Minibinder variants against a DUF3077 domain-containing protein

The target is a DUF3077 domain-containing protein, or possibly one domain of it. Its site is mostly helical, a surface rich in leucine and alanine with several charged residues and histidines.

Target sequence: MLKIVPDPPLLSTDSPHCLEDILVHAGEHLACALAVGQQAVLLHPDRHGQALVRTALHEMETARWRVEQALACVQVAH

Starting binder, 79 residues with two helices: EKAAALESTLDQLMASLAQFVALVGESYALIQKVEAEEGDEELAEEKKDAILADFKKKVAKIRKKIIKSINEIESIVKN

Every effect on binding described here comes from calculations on predicted structures, not from experiments. Each round mutates the best design so far and is compared with it. Residues belong to the binder unless marked as the target's.

1. M14F+I70L ranks better and is carried forward. In helix 1, F14 keeps methionine's contacts with target A26, H29 and L30. In helix 2, L70 still meets target A63 and R66, and N71 gains a hydrogen bond to that arginine. A closer hydrophobic fit is plausible, but neither mutation can be credited alone.

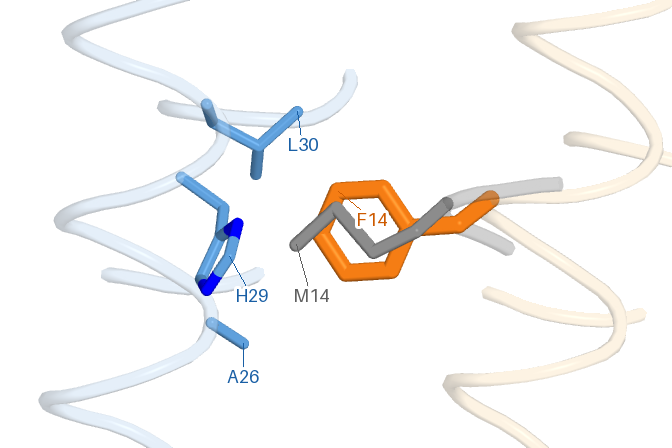
M14F, with the old side chain gray, the new one orange, and target A26, H29 and L30 blue. Only one of the repeated predictions is pictured each time, with dashes for its possible hydrogen bonds; the text counts only contacts that most of the models share.

2. A3F+F14I+F55S ranks far worse, and no reliable complex is predicted. A3 only grazes the target, whereas F14 rests on target A26, H29 and L30, and F55 on target L52 and T55. Removing both rings probably sacrifices important packing.

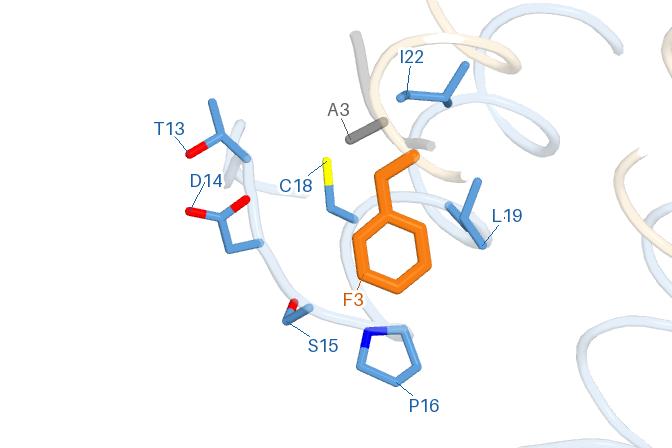
A3F beside target C18, L19 and I22.

3. With K48R+E74L, predicted binding is weaker. R48 still lies against target H48, but L74 exchanges a salt bridge to target R66 for packing on target Q69 and A70. D49 also loses its bonds to target R47 and H48. The new packing apparently cannot replace these polar interactions.

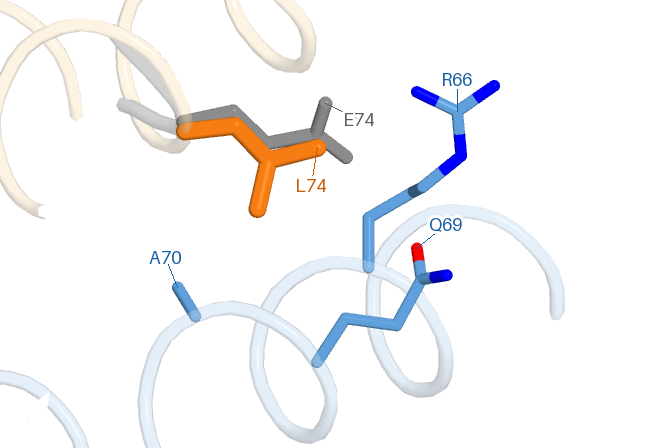
E74L with target R66, Q69 and A70.

4. The modelled interface deteriorates sharply with D49Q+F55M. Neutral Q49 gives up the salt bridge to target R47 and the hydrogen bond to target H48. M55 reaches target L52 but no longer target T55. Lost charge pairing and reduced packing along helix 2 may both contribute.

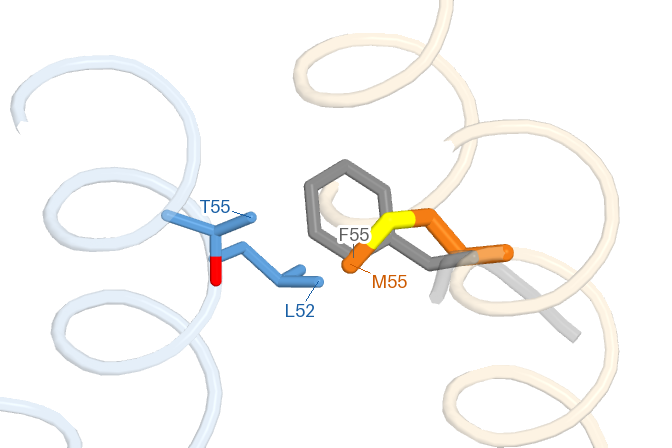
F55M near target L52 and T55.

5. I31L+E74A is predicted to destabilize the complex. L31 touches target H48 and L52 just as isoleucine does, while the short, uncharged A74 hardly reaches target R66. The missing salt bridge is the likelier cause, echoing round 3.

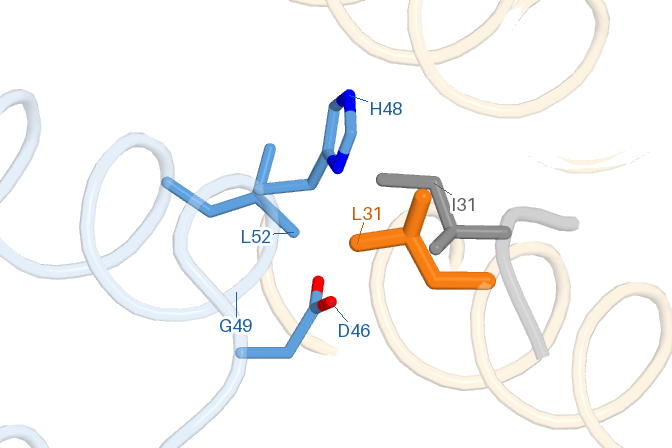
I31L among target D46, H48, G49 and L52.

6. K48Y+F55T ranks worse. Y48 stays on target H48, but the smaller threonine at 55 loses target T55. Y28 also leaves target L52, and D49 loses its bonds to target R47 and H48. A large side chain at 55 may help seat this whole region.

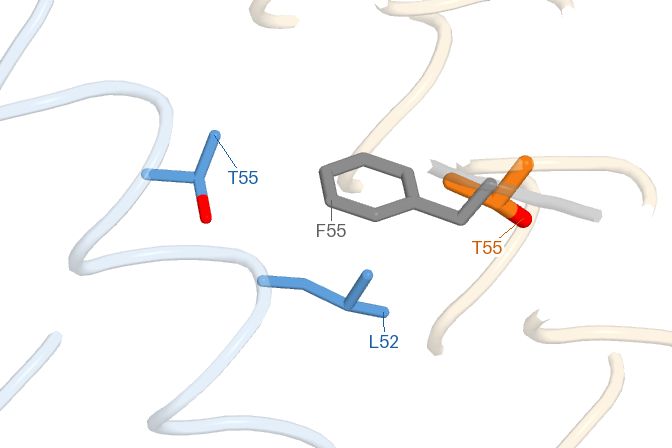
F55T beside target L52 and T55.

7. Predicted binding is much weaker with A3L+L70S. L3 gains packing on target T13, C18 and I22, plus a backbone hydrogen bond to target D14. Small, polar S70 retains target R66 but loses target A63. Hydrophobic coverage there may outweigh the additions, though L3 could itself be unfavorable.

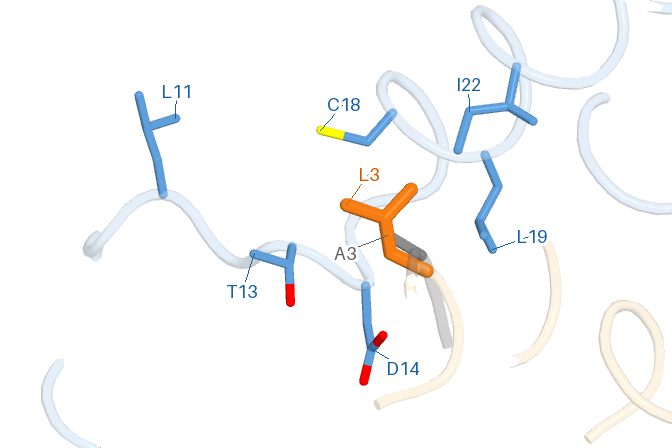
A3L with target T13, D14, C18 and I22.

8. E1S+A3P+L52E improves the modelled interface and becomes the best design so far. Position 1 has no stable contact either way. Proline, often well suited to a helix's first turn, settles against target C18 and L19. E52 gives up packing on target A51 and L52 but hydrogen-bonds to target H48, as E45 now does in place of D49. The source of the gain is unresolved.

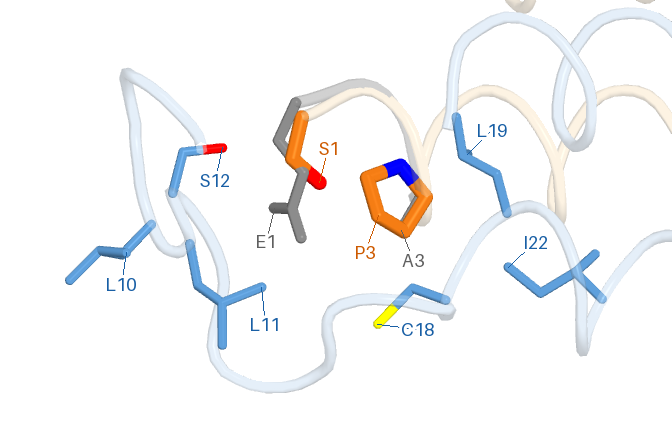
A3P and E1S with target L10, L11, S12, C18, L19 and I22.

9. P3W+Y28L+V77Y ranks far worse. W3 shifts from target L19 to I22, and Y77 from target V74 to C73. L28 packs on target L52 but cannot make tyrosine's hydrogen bond to target H44, and E52 loses its bond to target H48. Lost bonds or excess bulk at the binder's ends could be responsible.

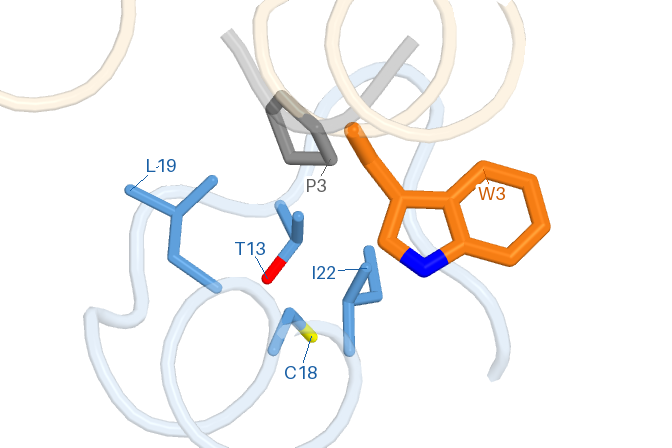
P3W near target C18, L19 and I22.

10. F14V+L70Y weakens predicted binding. V14 no longer holds target A26, H29 and L30, presumably because it is too short. Y70 adds packing on target T62 and hydrogen bonds to target E59 and the backbone of target A63, but N71 and E74 lose their bonds to target R66.

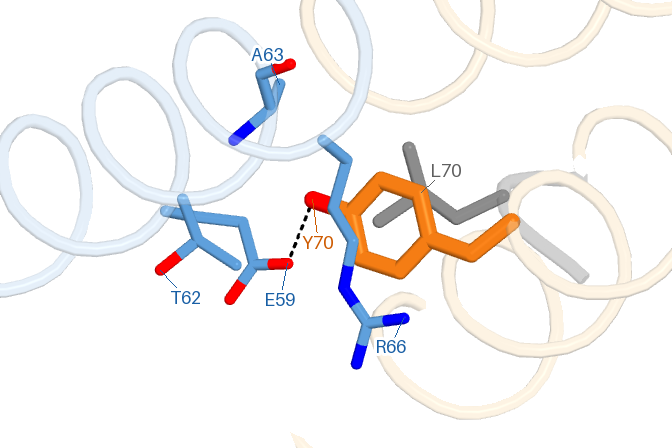
L70Y among target E59, T62, A63 and R66.

11. L43K+N71D ranks about the same and is not kept. Position 43 makes no lasting contact with either side chain. D71 turns the hydrogen bond to target R66 into a salt bridge, perhaps adding little because E74 already pairs with that charge.

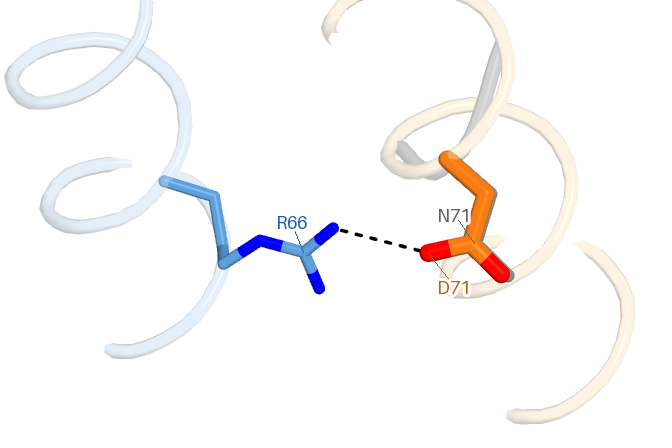
N71D beside target R66.

12. Predicted binding is essentially unchanged by P3A+I31M, so neither is retained. A3 trades proline's packing for a backbone hydrogen bond to target D14, which K2 now touches too. M31 preserves the contacts with target H48 and L52. Both positions seem to allow some variation.

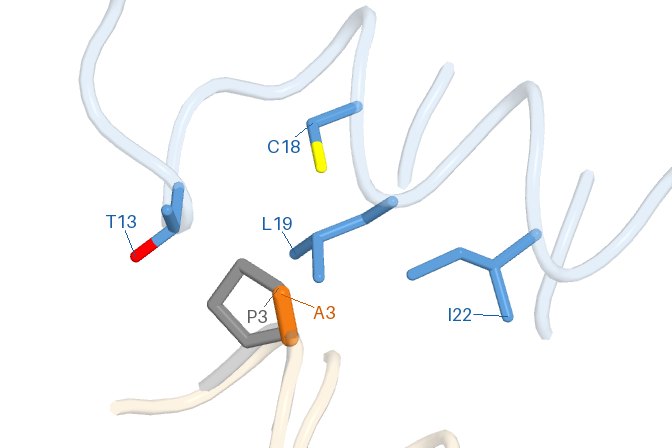
P3A with target T13, C18, L19 and I22.

13. E52Q leaves the ranking about level, and E52 stays. Glutamine still lies against target H48 and hydrogen-bonds to its backbone, while E45 loses its bond to that histidine. This single mutation suggests that position 52 does not need a negative charge.

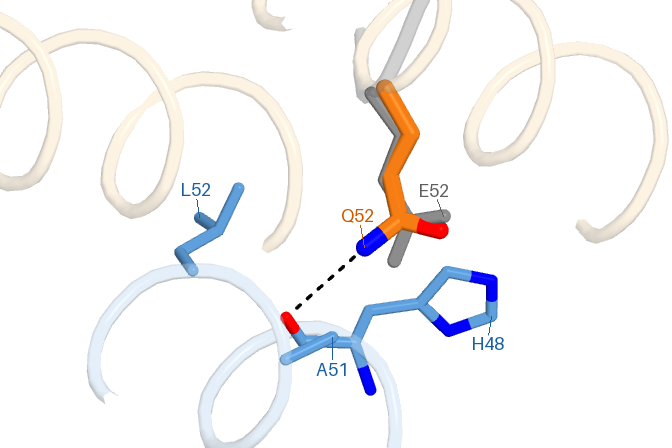
E52Q near target H48, A51 and L52.

14. F14V+E45Q+E74K ranks far worse, with no dependable binding arrangement. The mutations remove the ring covering target A26, H29 and L30, neutralize the partner of target R47, and reverse the charge facing target R66. Each is a plausible liability, but there are no new contacts to inspect.

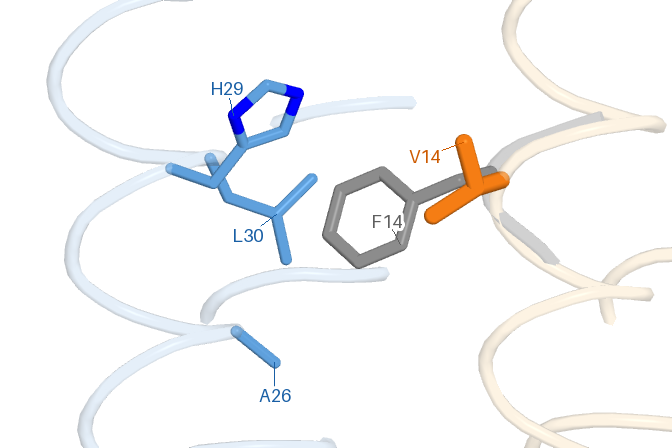
F14V with target A26, H29 and L30.

15. I31R+R63M+E74K also ranks far worse, and the binder cannot be placed with confidence. Charge replaces the hydrophobic side chain beside target H48 and L52, and target E59 and R66 lose their oppositely charged partners. Poor electrostatic matching is a reasonable inference.

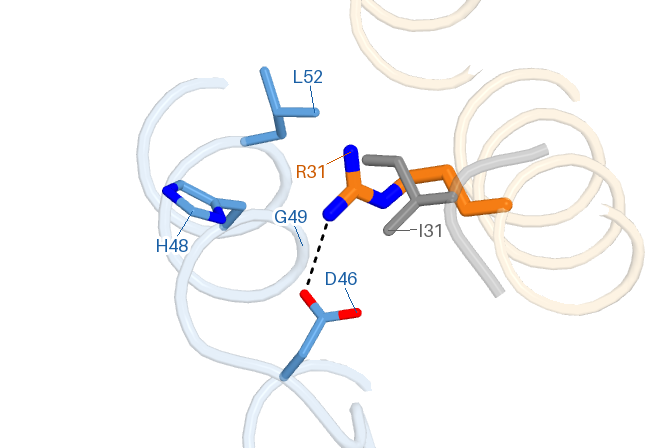
I31R among target D46, H48, G49 and L52.

16. L17F is predicted to stabilize the complex and is adopted. Leucine, midway along helix 1, only brushes target L30 and M60, whereas phenylalanine packs against target E59, M60 and A63. The gain belongs to this one mutation, probably because the larger ring fills space that leucine leaves open.

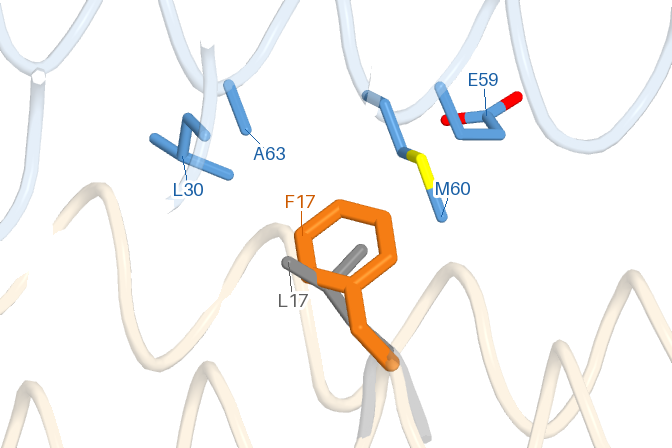
L17F beside target L30, E59, M60 and A63.

17. With E52A+R63V, the modelled interface deteriorates greatly. A52 loses the hydrogen bond to target H48. V63 still touches target E59 but cannot form a salt bridge, and V59 slips off target T55. Since position 52 accepts varied side chains, losing R63 is the stronger suspect.

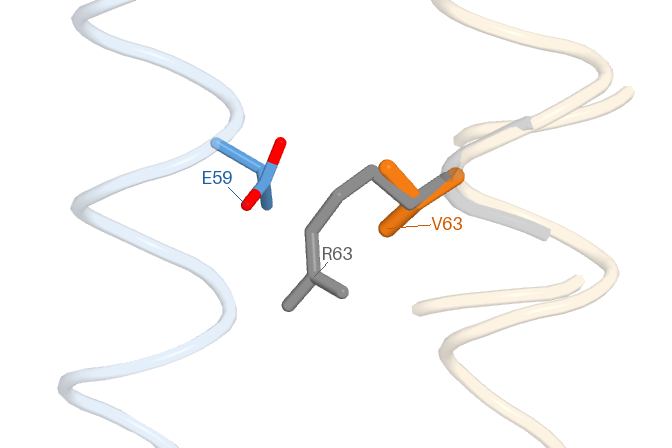
R63V next to target E59.

18. K48L+E52K+L70Y makes little difference to predicted binding and is set aside. L48 and K52 largely withdraw from target H48, and the bonds from E45 to target R47 and N71 to target R66 disappear. Y70 adds target T62 and a hydrogen bond to the backbone of target A63, while E35 bonds to target H48. Gains and losses may cancel.

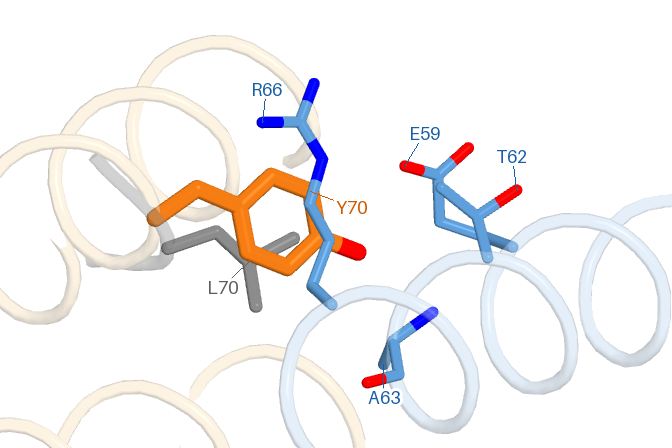
L70Y with target E59, T62, A63 and R66.

19. Predicted binding is stronger with F20V+E52L, and both are kept. V20 retains target A56 but releases target T55 and E59. The restored leucine at 52 packs on target H48, A51 and L52. Y28 gains target L52 and a hydrogen bond to target D46, and V59 meets target E59. The smaller valine may let the helices settle better, though its effect is not isolated.

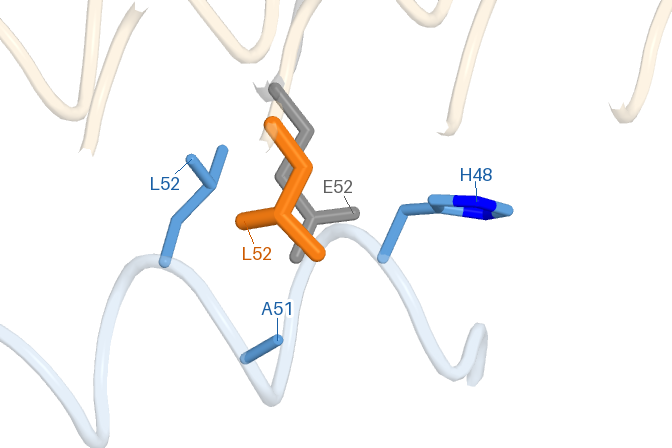
E52L beside target H48, A51 and L52.

The best design overall comes from round 19 and carries E1S+A3P+M14F+L17F+F20V+I70L. It ranks far better than the start, and its interface is predicted with confidence.

Final sequence: SKPAALESTLDQLFASFAQVVALVGESYALIQKVEAEEGDEELAEEKKDAILADFKKKVAKIRKKIIKSLNEIESIVKN

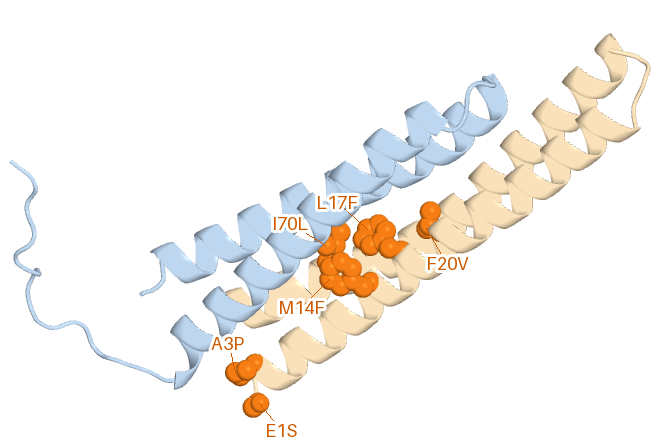
The final complex, with the target pale blue, the binder pale orange, and side chains that differ from the start as orange spheres.

The predictions favor a hydrophobic face supported by matched charges. On helix 1, that means aromatic F14 over target A26, H29 and L30, and F17 against target L30, E59, M60 and A63. Only F17's benefit is shown in isolation. Compact P3 and V20 fit well, and L6 and L10 extend the nonpolar face. V24, Y28, I31, L52 and F55 surround the target's L52, while L70 covers target A63 and V77 meets target A70 and V74.

The preferred charges are acidic E45 and D49 opposite target R47, basic R63 opposite target E59, and acidic E74 opposite target R66. Positions 52 and 71 appear more tolerant. Judging from combined mutations, the predictions disfavor smaller side chains at 14 or 55, serine at 70, a positive charge at 31, bulky residues at 3, and removing or reversing the charges at 49, 63 and 74.